Mutating a minibinder against a Chitinimonas Hpt domain

The surface that the binder covers on this Hpt domain-containing protein from Chitinimonas is mostly helical, with exposed hydrophobic side chains lying among arginines and glutamates. Every structure described here is a model, and every gain, loss or lack of change is a computational estimate, not a measurement.

Target sequence: MMDLHGNTTEFQERLLATFWREAQGHIDAMTPLLAWLEPAASGDNQVRALERLFREAHGLKGAAQVVDRPEIAAQSRQLERLVMSVRQCEQPITSAQAAALIDAVAATQHAVLRDKQG

Starting 78-residue minibinder: PVDLSDSNETPAERARRVGKAPLAQEFRRRIAEVRRMIRAAEGVDEEAVRELREQLRSLIILHSMLLPFKSGYGLFNQ

This is the structural model for those sequences.
Amino acid sequence: MMDLHGNTTEFQERLLATFWREAQGHIDAMTPLLAWLEPAASGDNQVRALERLFREAHGLKGAAQVVDRPEIAAQSRQLERLVMSVRQCEQPITSAQAAALIDAVAATQHAVLRDKQG
Amino acid sequence: PVDLSDSNETPAERARRVGKAPLAQEFRRRIAEVRRMIRAAEGVDEEAVRELREQLRSLIILHSMLLPFKSGYGLFNQ
């Protein structure tokens, strides 16, 4: 008779440890992007920063879903949706949009850090 | 940190990056392990095979959630 519980528990423990390392990478990558989110930073670098922020949020959302961390997944999804809506606007980013993005990044970062603290 | 120059990543480069991600690698390793367990249990313990196949299906679905989304972004994010 195979012991399925032991193998599943070890996998889940490795998966969670791997998740926290990967999630830390995502939230760390978000911090330097914030400098480009101001309306005055309009241009190619702002577009690139928004694209990267979308990728980091999307990646964190997927990872959080597979390890069953619904608060992190929800914050990441909210950030992802906000970035997408800003990217789809053909007008320069507004101060309100910039503030909302900064707040959403902070909320996402805090959700990961709170989870790591236990 | 983040290098903005990588924002021009090609689809092939994205697929390689995602495939090398540690979390995706953990799923691939586990999928291979469960497949080996199924082979060892076939013809010996059919209840275990059934349970392992359910586990395998779940692993494949979860692994697929880590893959890059396709073009036409709105099709996958709602």
């Amino acid at each position: 008779m195979m012991d399925l519980h032991g193998n599943t528990t070890e996998f889940q423990e490795r998966l969670l440890a791997t998740f926290w390392r990967e999630a830390q990478g995502h939230i760390d990558a978000m911090t330097p992007l914030l400098a480009w989110l101001e309306p005055a930073a309009s241009g190619d670098n702002q577009v690139r920063a928004l694209e990267r922020l979308f990728r980091e949020a999307h990646g964190l959302k997927g990872a959080a879903q597979v390890v069953d961390r619904p608060e992190i997944a929800a914050q990441s999804r909210q950030l992802e949706r906000l970035v997408m809506s800003v990217r789809q606007c053909e007008q320069p980013i507004t101060s309100a949009q910039a503030a909302a993005l900064i707040d959403a990044v902070a909320a996402t970062q805090h959700a990961v850090l709170r989870d790591k603290q236990g | 940190p983040v290098d903005l120059s990588d924002s021009n990543e090609t689809p092939a480069e994205r697929a390689r990056r995602v495939g090398k991600a540690p979390l995706a690698q953990e799923f691939r390793r586990r999928i291979a392990e469960v497949r080996r367990m199924i082979r060892a249990a076939e013809g010996v313990d059919e209840e275990a095979v059934r349970e392992l196949r359910e586990q395998l299906r779940s692993l494949i679905i979860l692994h697929s959630m880590l893959l890059p989304f396709k073009s036409g972004y709105g099709l996958f994010n709602q």

At the outset, the binder's second and third helices cover target Phe11, Leu15, Thr18 and Val66, while its N-terminal loop reaches target Pro32 and Trp36. Mutations are always in the binder. Each mutant is made from, and compared with, the best design so far, the incumbent.

Arg17→Met leaves computed binding about the same. Arg17, in the first helix, sits near the like charge of target Arg55, and methionine packs against that residue instead. Elsewhere, binder Val2 loses target Pro32, which may offset any relief from repulsion. The starting design remains the incumbent.

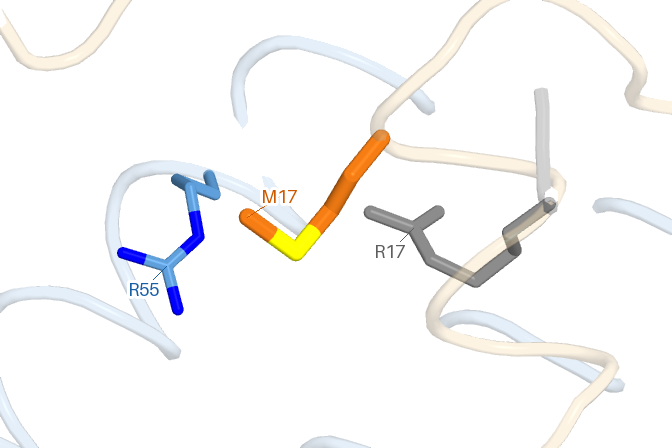
Arg17→Met beside target Arg55, with the old binder overlaid on the new pose, the old side chain gray, the new one orange and target residues blue. In every panel, a dashed line is a polar contact in that particular model; the text follows the consensus of the predictions, so the two can differ.

Val2→Met/Gln55→Tyr/Leu59→Pro is predicted to destabilize the complex greatly, and no reliable pose emerges. In the incumbent, Val2 rests on target Pro32, Gln55 grazes target Thr8, and Leu59 packs against target Phe11. A proline within the third helix is the natural suspect, since it removes a backbone hydrogen-bond donor, but it is not tested alone.

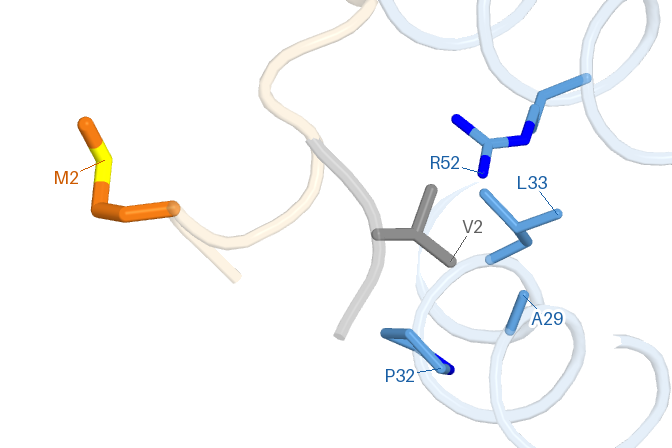
Val2→Met on the earlier design's pose, with target Ala29, Pro32, Leu33 and Arg52.

With Ala21→Ser, computed binding goes up. This loop residue, just before the second helix, only brushes target Glu22 as either alanine or serine. The pose shifts, however: binder Leu4 and Ser5 gain backbone hydrogen bonds to target Arg52, and Pro22 settles against target Glu22, though Val2 leaves Pro32. The benefit therefore seems indirect. This mutant becomes the incumbent.

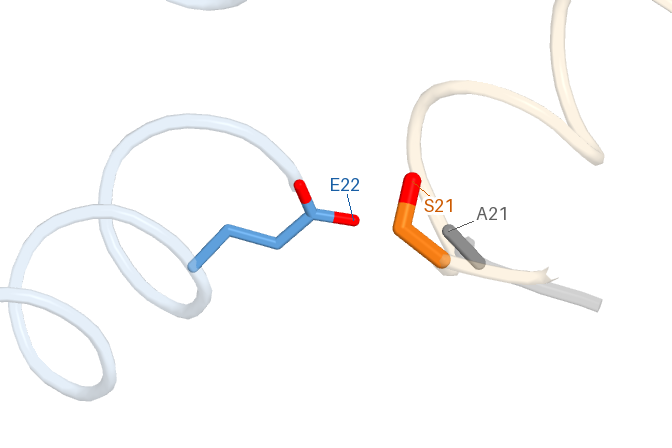
Ala21→Ser next to target Glu22.

Ser7→Ala/Arg30→Gln/Phe69→Arg is predicted to stabilize the complex. Gln30, in the second helix, keeps the arginine's packing on target Phe11 and adds hydrogen bonds to target Asn7 and Arg14. A neutral amide plausibly suits the neighborhood of Arg14 better than another positive charge. Position 7 has no lasting contact either way, and Arg69 gives up the phenylalanine's packing on target Phe54 and His58 with no steady replacement in this model. Binder Leu23 gains target Phe19, while the backbone bonds to Arg52 disappear. The credit cannot be divided, and all three mutations are carried forward.

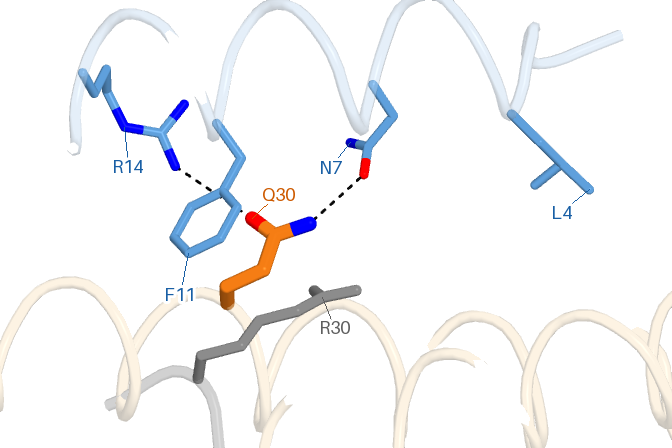
Arg30→Gln with target Leu4, Asn7, Phe11 and Arg14.

Ala40→Glu makes no appreciable difference to computed binding. Neither side chain at this second-helix position holds a contact with the target, so the added charge appears to have little to act on. The incumbent keeps its alanine.

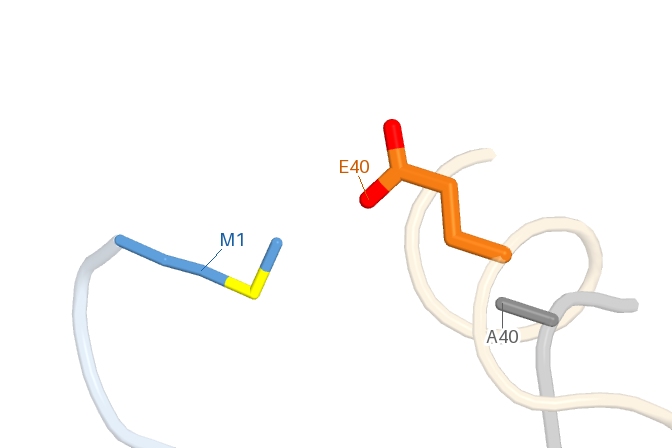
Ala40→Glu near target Met1.

For Pro22→Arg/Glu51→Thr/Leu59→Gln, computed binding goes down sharply, and the binder cannot be placed with confidence. Pro22 had packed on target Glu22, Glu51 had skimmed target Leu4, and Leu59 had lain against target Phe11. Losing a helix-starting proline or putting a polar group beside an aromatic ring could each be costly.

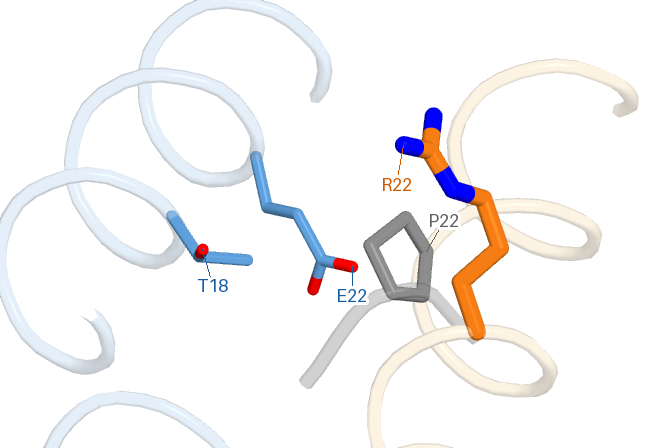
Pro22→Arg on the earlier design's pose, with target Thr18 and Glu22.

Ser21→Asp/Pro22→Lys/Glu33→Met is also predicted to destabilize the complex severely, leaving no dependable pose. Aspartate would bring a negative charge toward target Glu22, and lysine replaces the proline that packs there. Glu33 had only light contact with target Met2 and Asn7, so suspicion falls mainly on the entry to the second helix.

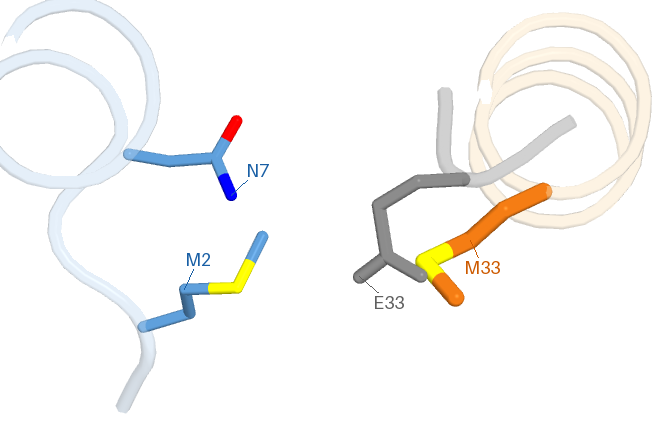
Glu33→Met on the earlier design's pose, with target Met2 and Asn7.

Computed binding falls steeply with Glu13→Pro/Pro22→Ile/Glu26→Gln, again without a credible pose. In the incumbent, Glu13 forms salt bridges with target Arg52 and Arg55, and Glu26 pairs with target Arg14 while packing on Thr18. The mutant removes both charges, puts proline in the first helix and replaces the ring against target Glu22. Any of these could contribute.

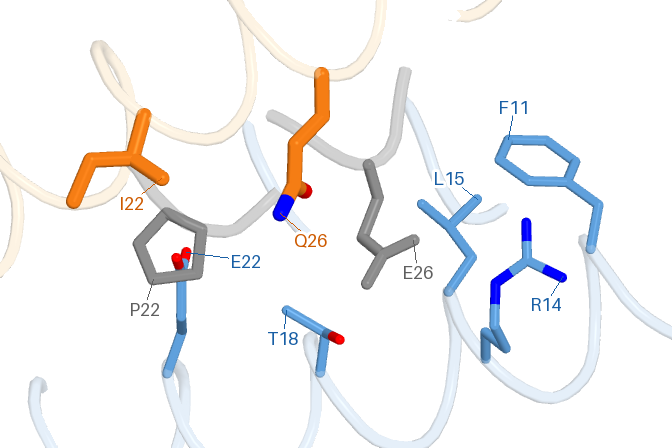
Glu26→Gln and Pro22→Ile on the earlier design's pose, with target Phe11, Arg14, Leu15, Thr18 and Glu22.

Ala15→Arg/Ile61→Glu/Pro68→Ile is predicted to stabilize the complex. None of these positions makes steady contact with the target before or after, so local contacts do not explain the gain. The pose shifts, with binder Glu9 forming a salt bridge to target Arg55 and Arg17 packing against the same residue despite their like charges. Removing a proline from the third helix might help it sit differently, but that is conjecture. All three mutations enter the incumbent.

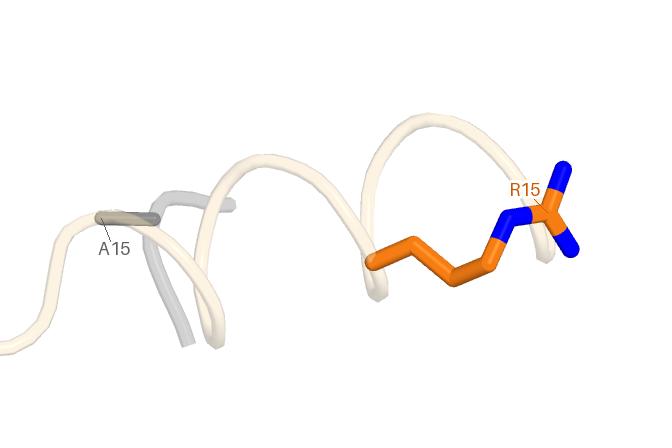
Ala15→Arg, with the old binder overlaid on the new pose and no target residue near enough to draw.

Under Ser21→Gly/Pro22→Ser/Phe27→Ser, computed binding goes down. In the incumbent, Ser21 now donates a hydrogen bond to target Glu22 and Pro22 packs against it, whereas their replacements merely graze target Thr18. Ser27 loses the phenylalanine's contacts with target Leu15 and Val66, presumably leaving that hydrophobic patch poorly covered. Salt bridges from binder Asp6 and Glu9 also vanish, although Glu13 gains one to target Arg55. The incumbent stays.

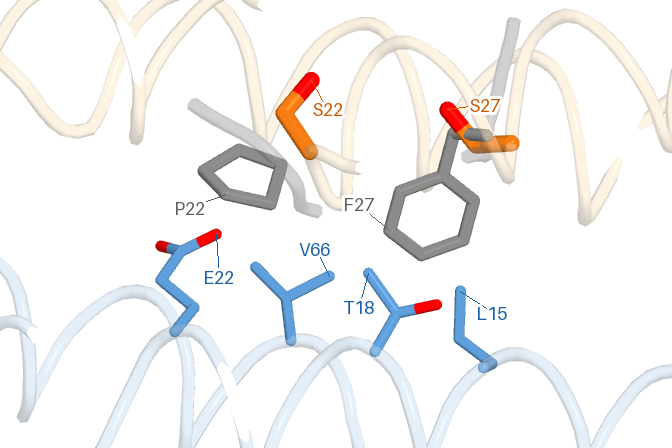
Pro22→Ser and Phe27→Ser with target Leu15, Thr18, Glu22 and Val66.

Gln30→Asn is predicted to destabilize the complex drastically, and yields no trustworthy pose. In the incumbent, Gln30 both packs on target Phe11 and hydrogen-bonds to its backbone. Asparagine offers the same amide on a chain one methylene shorter. Since the longer glutamine and arginine both reach Phe11, length is the likely problem.

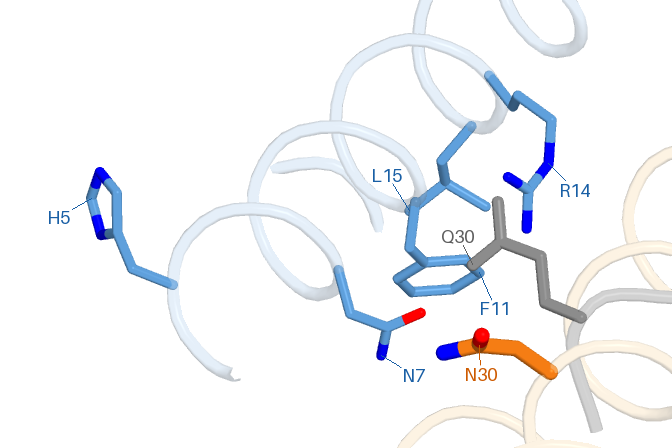
Gln30→Asn with target His5, Asn7, Phe11, Arg14 and Leu15.

Leu4→Met/Arg69→Lys/Lys70→Ala brings a large drop in computed binding. Met4 retains the leucine's contacts with target Trp36 and Arg48 and adds Leu33 and Ala49. Arg69, which in the incumbent has come to lie on target Gly62 and Gln65, hydrogen-bonds to Gln65; lysine keeps the packing and a backbone bond to target His58 but loses the Gln65 bond. Ala70 forfeits Lys70's salt bridge to target Glu22 and its hydrogen bonds to His26 and the Gly59 backbone. Binder Ser21 releases Glu22 as well. The loss of Lys70 looks the most damaging, though it is not isolated.

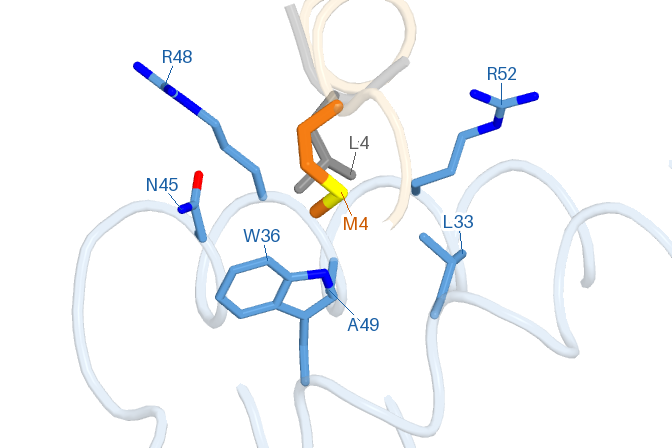
Leu4→Met among target Leu33, Trp36, Asn45, Arg48, Ala49 and Arg52.

Leu4→Tyr/Tyr73→His/Phe76→Lys is predicted to destabilize the complex. Leu4 had packed on target Trp36 and Arg48, Tyr73 on target Phe54, Arg55 and His58, and Phe76 on target Phe54, Met84 and Arg87. None of the replacements keeps a steady contact, so both terminal loops lose their hold. The smaller histidine and charged lysine are probably poor substitutes for large rings around Phe54. The mutant is set aside.

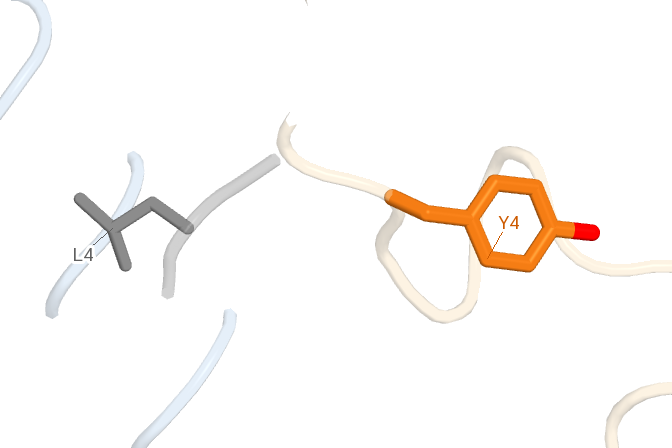
Leu4→Tyr, with the old binder overlaid on the new pose and no target residue within drawing range.

With Arg15→Ala/Ser21→Ala/Gln30→Arg, which restores three starting residues, computed binding goes down. Position 15 remains out of contact, and Ala21 cannot make the serine's hydrogen bond to target Glu22. Arg30 still packs on target Phe11, but bonds to target Asn7 instead of the Phe11 backbone. Binder Phe27 and Leu59 gain contact with Phe11, while the Glu9 salt bridge to target Arg55 is lost. The result is consistent with keeping Ser21 and Gln30, without separating their contributions.

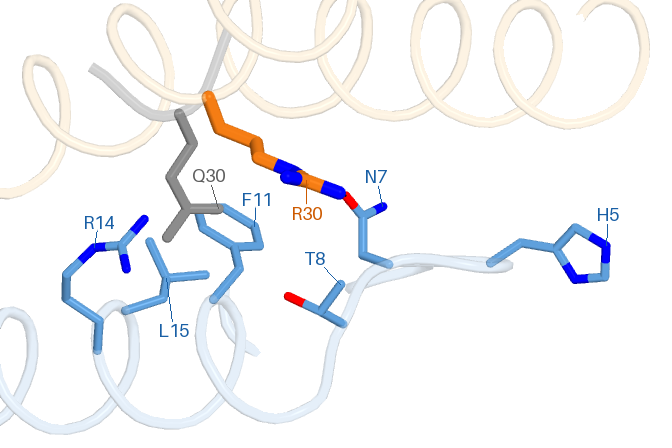
Gln30→Arg with target His5, Asn7, Thr8, Phe11, Arg14 and Leu15.

Leu4→Gln/Pro22→Ile/Leu66→Ile is predicted to destabilize the complex heavily, with no convincing pose. Glutamine puts a polar group where leucine met target Trp36, and the proline against target Glu22 is gone again. Leu66 had packed on target Ala63 and Val66, where a β-branched isoleucine may fit less well.

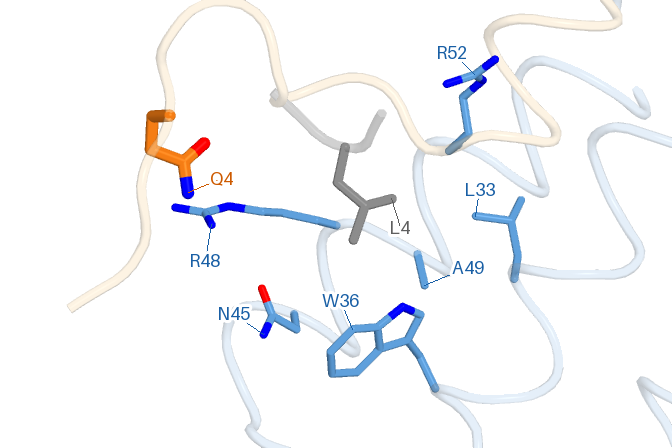
Leu4→Gln on the earlier design's pose, with target Leu33, Trp36, Asn45, Arg48, Ala49 and Arg52.

Computed binding goes far down with Leu4→Tyr/Arg17→Asn/Leu59→Phe. Tyr4 keeps target Arg48 but loses Trp36. Asn17 escapes the like charge of target Arg55 but also stops packing against it. Phe59 reaches target Phe11, which Leu59 no longer steadily touches in the incumbent, while binder Glu26 loses its packing on target Arg14 and Leu15. The extra aromatic contact apparently cannot compensate, and the incumbent stands.

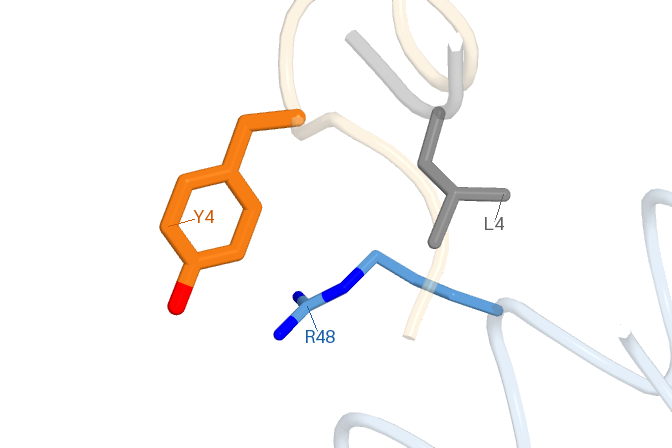
Leu4→Tyr beside target Arg48.

The best design overall carries Ser7→Ala/Ala15→Arg/Ala21→Ser/Arg30→Gln/Ile61→Glu/Pro68→Ile/Phe69→Arg. Its computed binding is far above that of the starting design, and its interface is modelled with confidence.

Final sequence: PVDLSDANETPAERRRRVGKSPLAQEFRRQIAEVRRMIRAAEGVDEEAVRELREQLRSLIELHSMLLIRKSGYGLFNQ

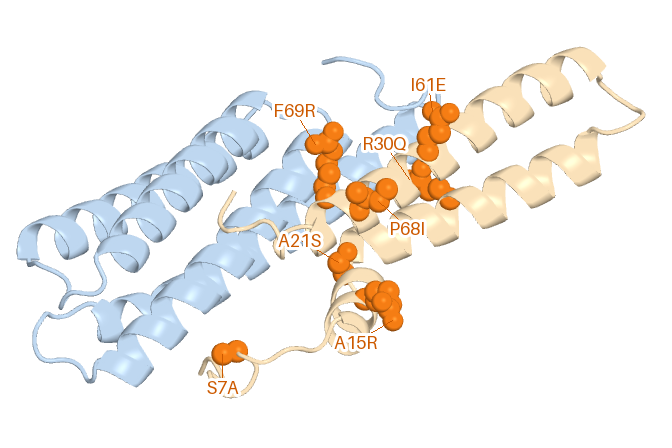
The final complex, with the target pale blue, the binder pale orange and side chains that differ from the start as orange spheres.

Against this target, the predictions favor a hydrophobic center with polar contacts around it. Binder Leu23, Phe27, Leu62, Met65 and Leu66 cover the patch around target Leu15, Phe19, Ala63 and Val66, while Val34 and Met37 lie against target Phe11. Position 30 appears to need enough length to reach Phe11, with glutamine preferred. Target Glu22 is best met by a small hydroxyl at 21, proline at 22 and lysine at 70, with Arg69 nearby bonding to target Gln65. Acidic side chains face the target's arginines: Glu26 and Glu33 at Arg14, Asp6 at Arg52 and Arg55, and Glu9 at Arg55. At the ends of the binder, the models favor leucine at 4 against target Trp36 and large aromatics at 73 and 76 against target Phe54.

The clearest thing to avoid is shortening Gln30 to asparagine. The predictions also disfavor new prolines within helices, replacing Leu4, Pro22 or Leu59, trimming Phe27 or Lys70, and removing the acids that pair with target arginines, although these changes all come in combinations and their individual costs remain uncertain.